# Fitting a helical minibinder to Utp24

The target was the 30S processome protein Utp24 from a Thermoprotei archaeon, possibly a single domain of it: MTLMGRARYVVLLDTNFLMLPSHERVNVFASVEECLQLRPRFAVLRSTVEELRRIASEGGPKERRAALLGLELVERCGVELVDDSAIPGDSADDKIVEYARGTLRRGDKLVVATNDRELRRRLRELGVPVILYRERDHRVWLDGEV

The starting design was a minibinder of 67 residues: QEEEEEEEEEEERRTRQTMFFYLMLLSILKDQFDDAVKAGDAEEAAMLRKLIIEVKEIIREIARQAQ

Predicted starting complex, target first:
């Protein structure tokens, strides 16, 4: 019998984090698991997937390939797709913040993976931990507590 | 000495996990490339070919660093 009563963390990945395997040659899933010392559920918003699709069709060559690889990771690596159609916001970043507010109201466990400075600031103001990638260390770091 | 050996073992594990990750992606991309060729989708096949080349180079770099 698995430990069904223990709530698992969700790690919500932003667009740029999903492009790291191409840009930085890093296994982001293993890096996050090692950083947190637990096996979270990985998730993305539908709006994040839509942003990746736009980059894959409209971006420069390196960005297009990075986005295409990120899309494959979502489809093949057990990343949950969150339907964010009912979540208010004009951008994926806005919807990530509103998703985080909803998660906090429910008391669910959430970490967001992003290197975007403004998104990190908004999430930390809500008390949501943030995972960020540091190029110099070739590793992810946790800002906050889990 | 024991702490240094433990750190080396963890680094080797990270390298193996990263190698497995890219080998899995390479397999997936090759399957998708084959499907695109069969469907006659030359634009998708060309994009997948470039991505396959990129992933192969990543794998080679990992292998070189691990010796």
């Amino acid at each position: 019998m698995t430990l069904m009563g223990r709530a698992r963390y969700v790690v919500l990945l932003d667009t740029n984090f999903l492009m790291l395997p191409s840009h930085e040659r890093v296994n982001v899933f293993a890096s996050v698991e090692e950083c947190l010392q637990l096996r979270p559920r990985f998730a993305v918003l539908r709006s994040t997937v839509e942003e990746l699709r736009r980059i894959a069709s409209e971006g420069g060559p390196k960005e297009r390939r990075a986005a295409l690889l990120g899309l494959e990771l979502v489809e093949r690596c057990g990343v949950e797709l969150v339907d964010d159609s009912a979540i208010p916001g004009d951008s994926a970043d806005d919807k990530i913040v509103e998703y985080a507010r909803g998660t906090l109201r429910r008391g669910d466990k959430l970490v967001v993976a992003t290197n975007d400075r403004e998104l990190r600031r908004r999430l930390r103001e809500l008390g949501v931990p943030v995972i960020l990638y540091r190029e110099r260390d070739h590793r992810v770091w946790l800002d906050g507590e889990v | 000495q024991e702490e240094e050996e433990e750190e080396e073992e963890e680094e080797e594990r990270r390298t193996r996990q990263t190698m497995f990750f890219y080998l899995m992606l390479l397999s997936i991309l090759k399957d998708q490339f084959d499907d695109a060729v069969k469907a006659g989708d030359a634009e998708e096949a060309a994009m997948l070919r470039k991505l396959i080349i990129e992933v192969k180079e990543i794998i080679r770099e990992i292998a070189r660093q691990a010796q």

The site combined a hydrophobic patch, formed by target Pro21, Val26, Phe29, Leu68, Leu69 and Leu73, with a loop carrying Arg25 and Asn27 and the charged helical residues Glu33, Arg65, Glu72 and Arg76. The binder's first helix presented Phe21, Tyr22, Leu25, Ile28 and Gln32 to this surface, and its second added Met47, Leu51, Glu54 and Ile58.

All structures, and the effect of each sequence change, were computed rather than measured. Every trial was built on and compared with the current lead, which at first was the starting design.

## The face of the first helix

Carrying Arg14 to Trp, Phe21 to Leu and Gln32 to His, the binder of trial 1 was predicted to be weaker than the starting design. Binder Arg14 had formed a salt bridge with target Glu34, Phe21 had rested against target Asn27, Phe29 and Leu73, and Gln32 had hydrogen-bonded to target Glu72. The variant could not be placed reliably on the target, and no single substitution could be blamed.

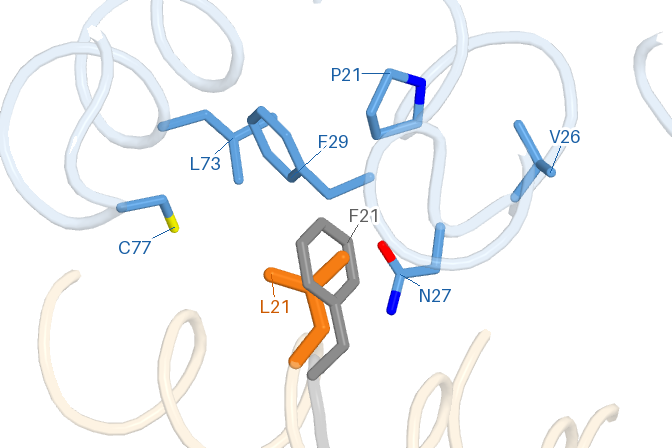
Binder Phe21 to Leu, with the old side chain in gray, the new one in orange, and target residues including Asn27, Phe29 and Leu73 in blue. Dashes in these pictures mark polar contacts in a single prediction; the text counts only contacts that most of the models share.

After Phe21 to Asn, Gln32 to Phe and Ile62 to Leu in trial 2, the binder was expected to bind more loosely. No dependable binding geometry emerged. Binder Ile62 had made no lasting contact, whereas position 21 exchanged a well-packed ring for a small polar amide, a plausible source of the loss. The starting design remained the current lead.

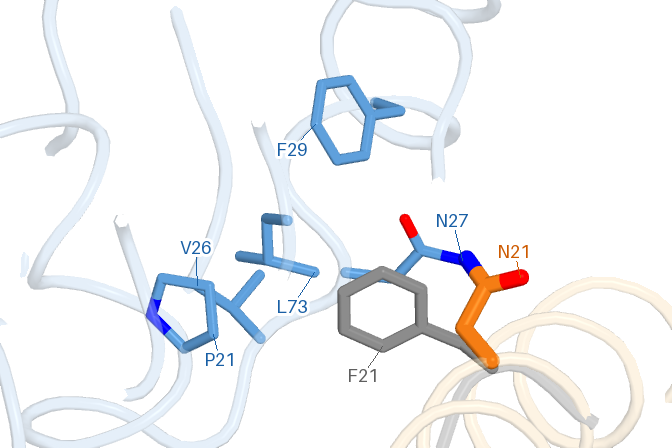
Binder Phe21 to Asn, superimposed on the earlier pose beside target Asn27, Phe29 and Leu73.

With Gln32 to Phe adopted alone in trial 3, the target was predicted to be held far more tightly. In place of the hydrogen bond to target Glu72, the ring lay against that residue and the neighbouring Leu68 and Leu69, probably shielding the leucines from water. The binder also shifted: its Tyr22 gained hydrogen bonds to the backbone of target Arg25 and Asn27, while its Glu11 and Arg14 lost their salt bridges to target Arg139 and Glu34. This variant became the current lead. The result suggested that the other substitutions in trial 2, most likely Phe21 to Asn, had masked a benefit.

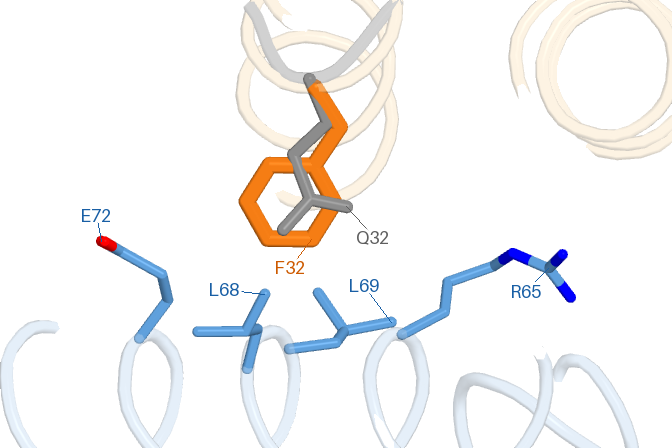
Binder Gln32 to Phe beside target Leu68, Leu69 and Glu72, with the old binder superimposed on the new pose.

With Gln17 to Leu, Leu25 to Met and Phe32 to Tyr in trial 4, predicted binding weakened. Binder position 17 stayed at the margin, and Met25 reached target Arg25 as well as Leu69. Binder Tyr32 touched target Leu68 and hydrogen-bonded to its backbone, but gave up Leu69 and Glu72. Accommodating the hydroxyl may have drawn the ring off that surface, although the trial did not isolate this effect.

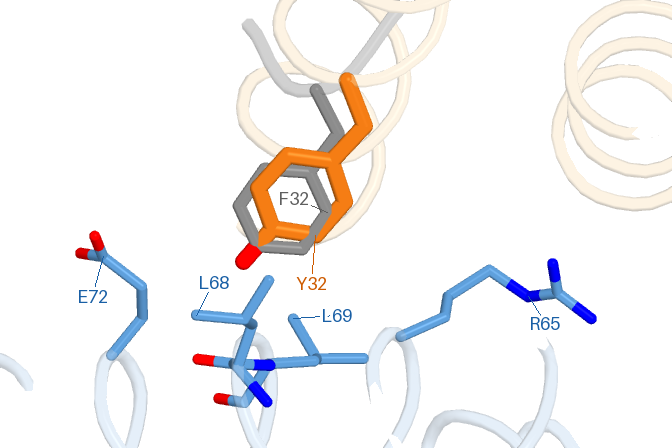
Binder Phe32 to Tyr, with target Arg65, Leu68, Leu69 and Glu72.

Trial 5 changed Tyr22 to Gln and Phe32 to Lys, and the computed outcome was a steep decline in binding. The binder had no well-defined placement. It had lost both the ring that hydrogen-bonded to the target loop and the ring that covered target Leu68 and Leu69, where a charged lysine would presumably be a poor substitute.

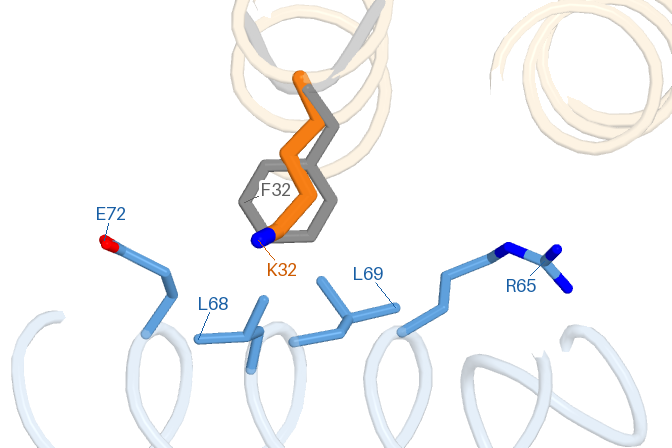
Binder Phe32 to Lys, overlaid on the earlier pose near target Leu68, Leu69 and Glu72.

## The Arg25 loop and the Arg65 helix of the target

Carrying Phe32 to Thr and Leu51 to Tyr, the binder of trial 6 was predicted to be far weaker than the current lead. Threonine was probably too short to cover the target leucines, and tyrosine may have been too bulky where binder Leu51 had met target Arg25. Without a trustworthy model of the complex, both explanations remained conjecture.

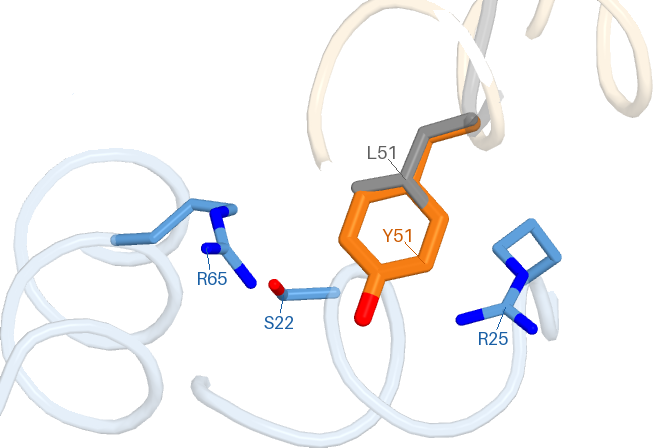
Binder Leu51 to Tyr, overlaid on the earlier pose near target Ser22, Arg25 and Arg65.

After Tyr22 to Phe and Met24 to Ala in trial 7, the binder was expected to bind much more loosely. Lacking the hydroxyl, binder Phe22 made no hydrogen bonds to the loop backbone and instead lay against target Pro21, Arg25 and Val26 in a different overall pose. Binder Ala24 lost the contacts that methionine had made with target Arg76 and Cys77. Either loss could have contributed.

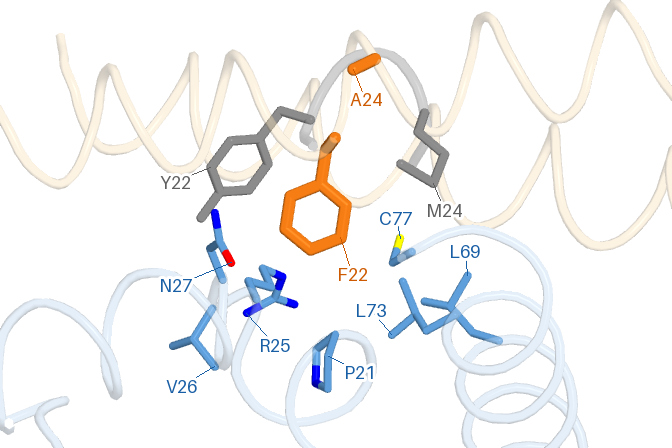
Binder Tyr22 to Phe and Met24 to Ala, with target residues including Pro21, Arg25, Val26, Asn27 and Cys77.

With Gln17 to Glu and Glu44 to Tyr introduced in trial 8, the modelled hold on the target was far weaker. Binder Gln17 had grazed target Glu33, so an acid there may have been repelled. Tyrosine, being uncharged, could not reproduce the salt bridge from binder Glu44 to target Arg65. The variant's position was too uncertain to show its new contacts.

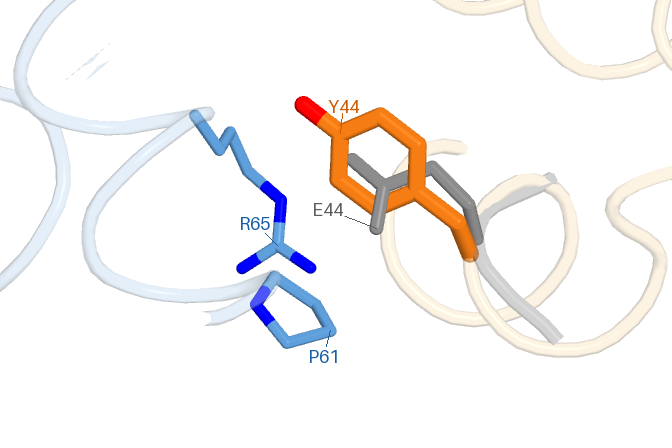
Binder Glu44 to Tyr, superimposed on the earlier pose beside target Pro61 and Arg65.

With Ile28 to Val and Glu44 to Asp in trial 9, predicted binding fell sharply. Binder Ile28 had nestled against target Leu69, Glu72 and Arg76, while Glu44 had paired with target Arg65. Each substitution preserved the chemistry and removed only a methylene group, yet no reliable pose remained. Side-chain reach therefore seemed to matter at one or both positions.

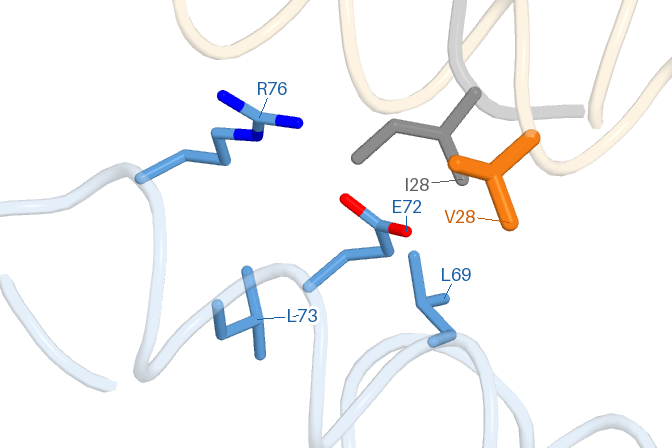
Binder Ile28 to Val, with target Leu69, Glu72, Leu73 and Arg76.

Trial 10 made a single substitution, Tyr22 to Met, and the result was a large decline in computed binding. Methionine only brushed target Arg25 and Val26, replacing neither the backbone hydrogen bonds nor the packing against target Asn27. Read alongside trial 7, this suggested that the loop favored a hydroxyl held out on a rigid ring, since backbone groups removed from water need new polar partners.

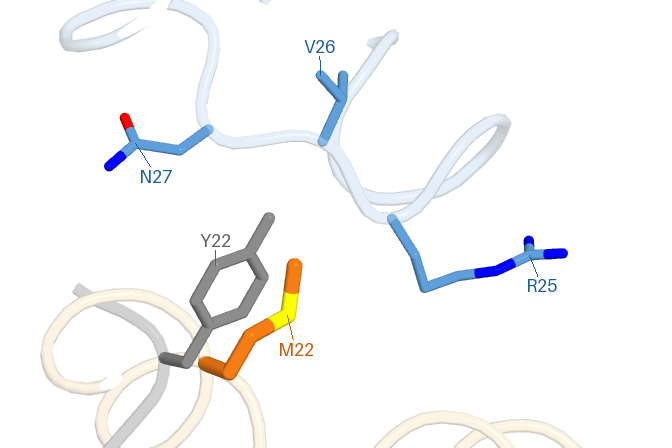
Binder Tyr22 to Met, with target Arg25, Val26 and Asn27.

Carrying Met24 to Leu and Met47 to Ala, the binder of trial 11 was predicted to be stronger than the current lead, and it took over that role. Binder Leu24 kept contact with target Arg76 but not Cys77, and Ala47 scarcely reached target Arg65. Elsewhere, binder Phe21 gained target Val26, while binder Ile28 lost target Arg76. These contacts did not readily explain the gain. Leucine and alanine both suit helices and have less flexibility to lose on binding than methionine, which may have helped.

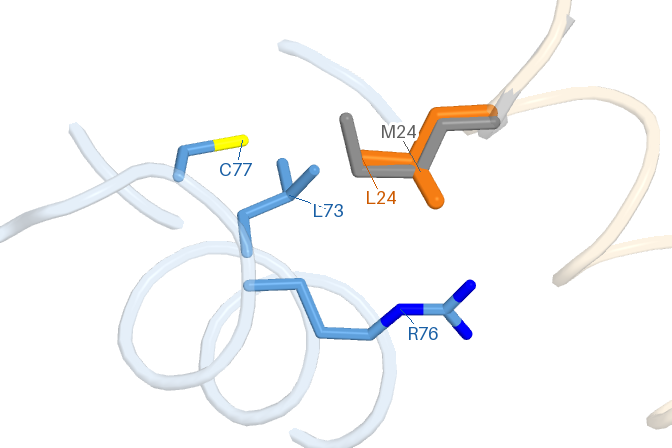
Binder Met24 to Leu, with target Leu73, Arg76 and Cys77.

After Leu51 to Asp in trial 12, the binder was expected to bind far more loosely. The aspartate stayed against target Arg25 and even formed a salt bridge with it. Binder Phe20 and Leu25 also gained contacts, but Phe32 lost target Leu69. The new ion pair may not have repaid the cost of stripping water from a carboxylate and disturbing the packing elsewhere.

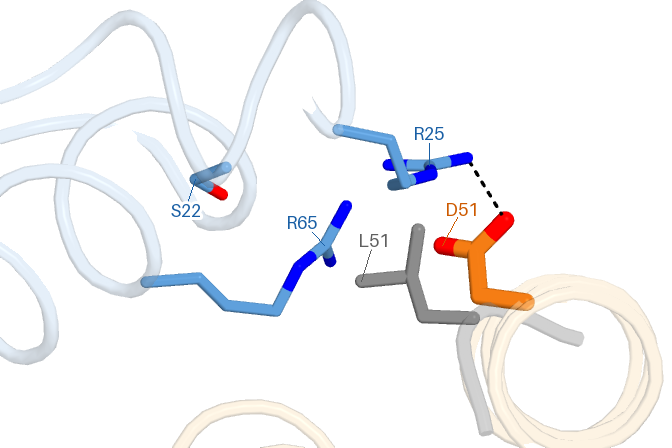
Binder Leu51 to Asp, with target Ser22, Arg25 and Arg65.

When Arg13 to Gln, Glu44 to Asp and Leu51 to Phe were combined in trial 13, the target was predicted to be held much more weakly. Binder position 13 lost its salt bridge to target Glu33 and most of its contact with Arg39, while binder Asp44 still paired with target Arg65. Binder Phe51 spread across target Ser22, Arg25 and Leu69, but Phe21 lost target Val26. Broader contact at position 51 thus did not rescue the combination, though the cause of the decline was unresolved.

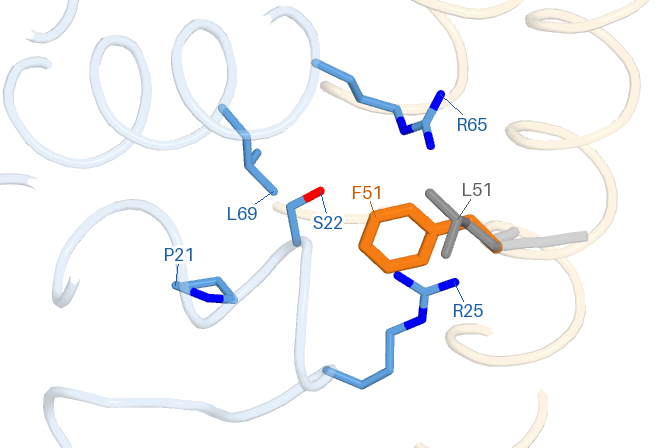
Binder Leu51 to Phe, with target residues including Ser22, Arg25 and Leu69.

## The amino terminus and the charged rim

With Glu2 to Gly in trial 14, predicted binding held about steady. Neither residue made a persistent target contact from this end of the binder. Glycine tends to destabilize helices, but that probably mattered little at a terminus, where helices often fray anyway. The substitution was not kept.

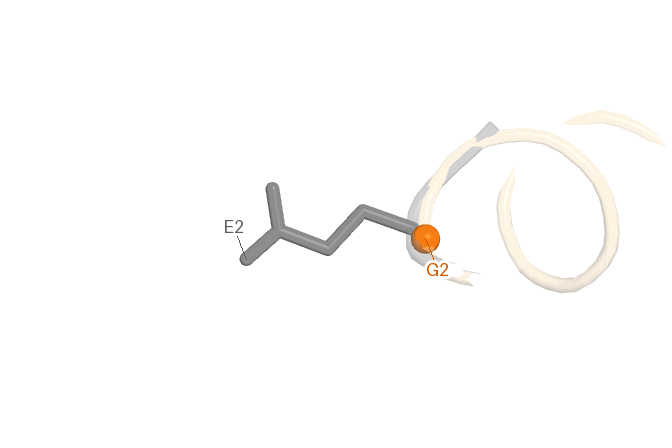
Binder Glu2 to Gly, with no target residue near enough to be shown.

Trial 15 changed Arg14 to Glu and Glu44 to Asp, and computed binding dropped steeply. Binder position 14 lost a glancing contact with target Glu33, while Asp44 retained the salt bridge to target Arg65, so the contacts explained little. An added negative charge near target Glu33 may have been unfavorable. Glu44 to Asp had also accompanied the large losses of trials 9 and 13, which made it suspect, although none of these trials tested it alone.

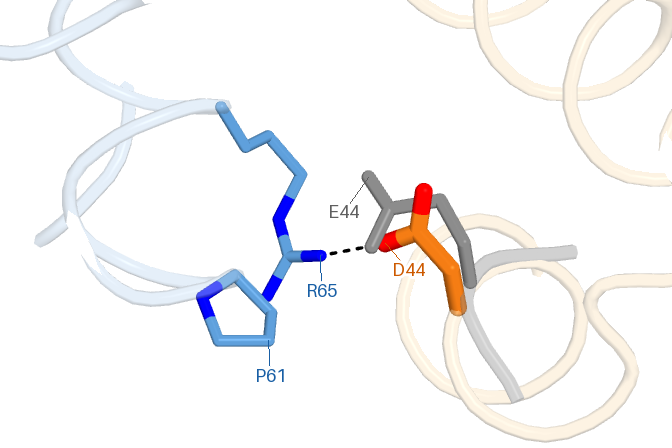
Binder Glu44 to Asp, with target Pro61 and Arg65.

Carrying Glu10 to Arg, the binder of trial 16 was predicted to be little different from the current lead, which was retained. Binder Glu10 had formed a salt bridge with target Arg39 but had also sat near the like charge of target Glu33. Arginine made no lasting contact, so the lost attraction and the relieved repulsion may have roughly cancelled.

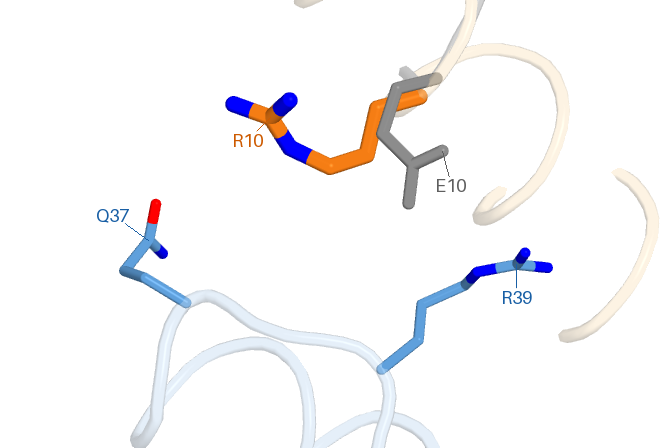
Binder Glu10 to Arg, with target Gln37 and Arg39.

## The surface around target Pro21 and Asn27

After Phe21 to Gly and Leu48 to Trp in trial 17, the binder was expected to bind far more loosely. Binder Phe21 had sat among target Pro21, Val26, Asn27, Phe29 and Leu73, where glycine offered only a backbone hydrogen bond to Asn27. Binder Trp48 lay against target Arg65, as leucine had. Other contacts rearranged, and binder Tyr22 lost its hydrogen bond to the backbone of target Arg25. Removal of the ring was the likelier cause, consistent with trials 1 and 2, though tryptophan could not be excluded.

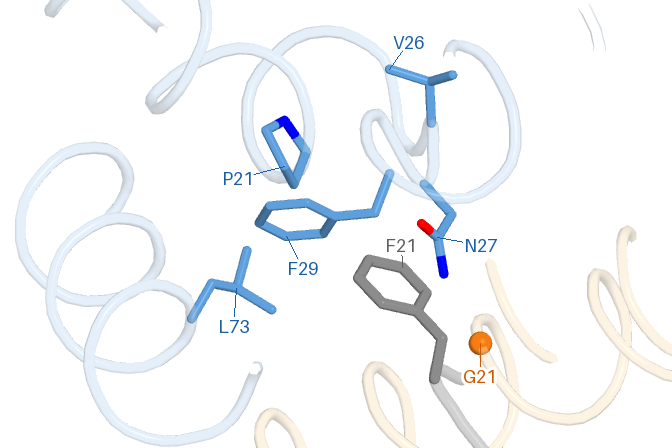
Binder Phe21 to Gly, with target Pro21, Val26, Asn27, Phe29 and Leu73.

With Gln17 to Leu and Lys50 to Ala in place in trial 18, the target was predicted to be held about equally tightly. Binder position 17 skimmed target Asn27 both before and after, and position 50 had no stable partner in either form. Both appeared to tolerate these substitutions, and neither change was carried forward.

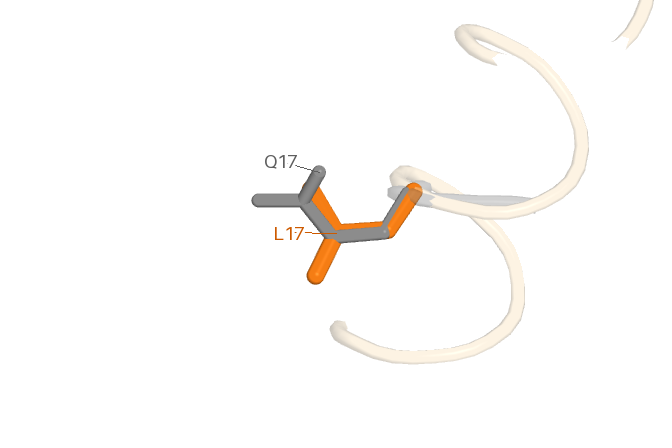
Binder Gln17 to Leu, with no target residue close enough to appear.

With Thr18 to Asp, Leu25 to Met and Asp34 to Arg in trial 19, predicted binding improved, and the variant became the current lead. Binder Thr18 had only grazed target Asn27 and Ala30, whereas Asp18 hydrogen-bonded to Asn27. Binder Met25 kept target Leu69 and extended to Pro21, while binder position 34 remained without a steady contact. The hydrogen bond and the wider packing were both plausible contributors, but neither was isolated. The result also pointed back to Phe32 to Tyr as the likeliest liability in trial 4, since each of its companion substitutions had now been tolerated in another setting.

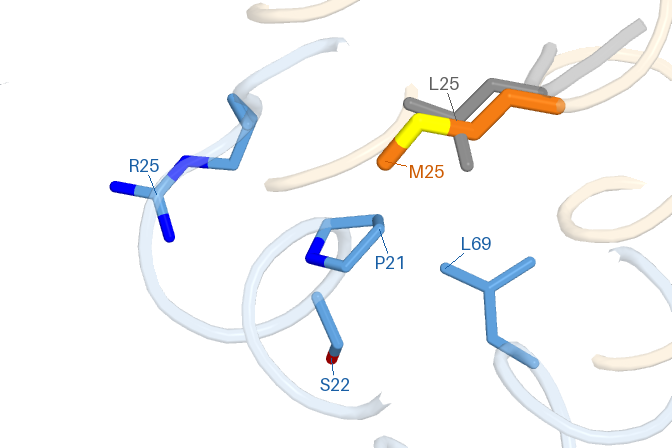
Binder Leu25 to Met, with target Pro21, Ser22, Arg25 and Leu69.

## The interface as a whole

The best design was that of trial 19, predicted to bind far better than the start. It carried Gln32 to Phe from trial 3, Met24 to Leu and Met47 to Ala from trial 11, and Thr18 to Asp, Leu25 to Met and Asp34 to Arg from trial 19.

Its sequence was: QEEEEEEEEEEERRTRQDMFFYLLMLSILKDFFRDAVKAGDAEEAAALRKLIIEVKEIIREIARQAQ

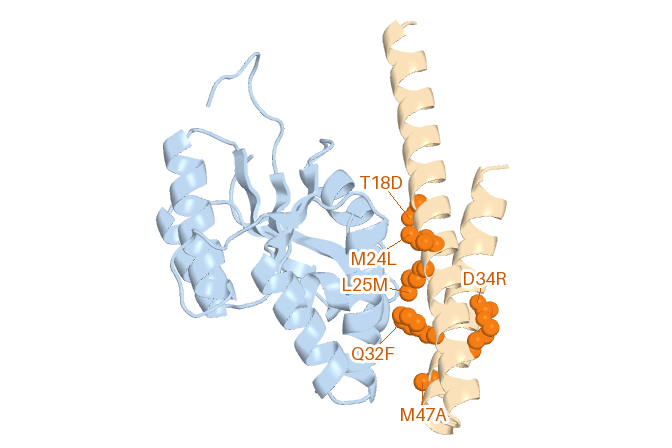
The final complex, with the target in pale blue, the binder in pale orange and the side chains that differ from the start as orange spheres.

The predictions favored a binder anchored by aromatic residues along its first helix. The clearest evidence, from single substitutions, supported Phe32 over target Leu68, Leu69 and Glu72, and Tyr22 hydrogen-bonded to the backbone of target Arg25 and Asn27. Binder Phe21, set among target Pro21, Asn27, Phe29 and Leu73, also appeared important, though it was only ever replaced in combination. Around these rings, the best design placed nonpolar side chains at positions 24, 25 and 28, and offered Asp18 as a hydrogen-bond partner for target Asn27.

Toward the rim, the favored binder paired its Glu44 with target Arg65, its Glu54 with target Arg25 and its Arg13 with target Glu33. Binder Leu48 also lay against target Arg65, and binder Leu51 and Ile58 against target Arg25, so these arginines served as packing surfaces as well as charges.

The predictions argued directly against methionine at binder position 22 and aspartate at 51. From combined substitutions, they also cautioned against replacing Phe21 or Phe32, removing the Tyr22 hydroxyl, shortening Ile28 or Glu44, and putting an aromatic ring at 51. Overall, they favored preserving the fit of the aromatic anchors over adding a salt bridge or hydrogen bond at its expense.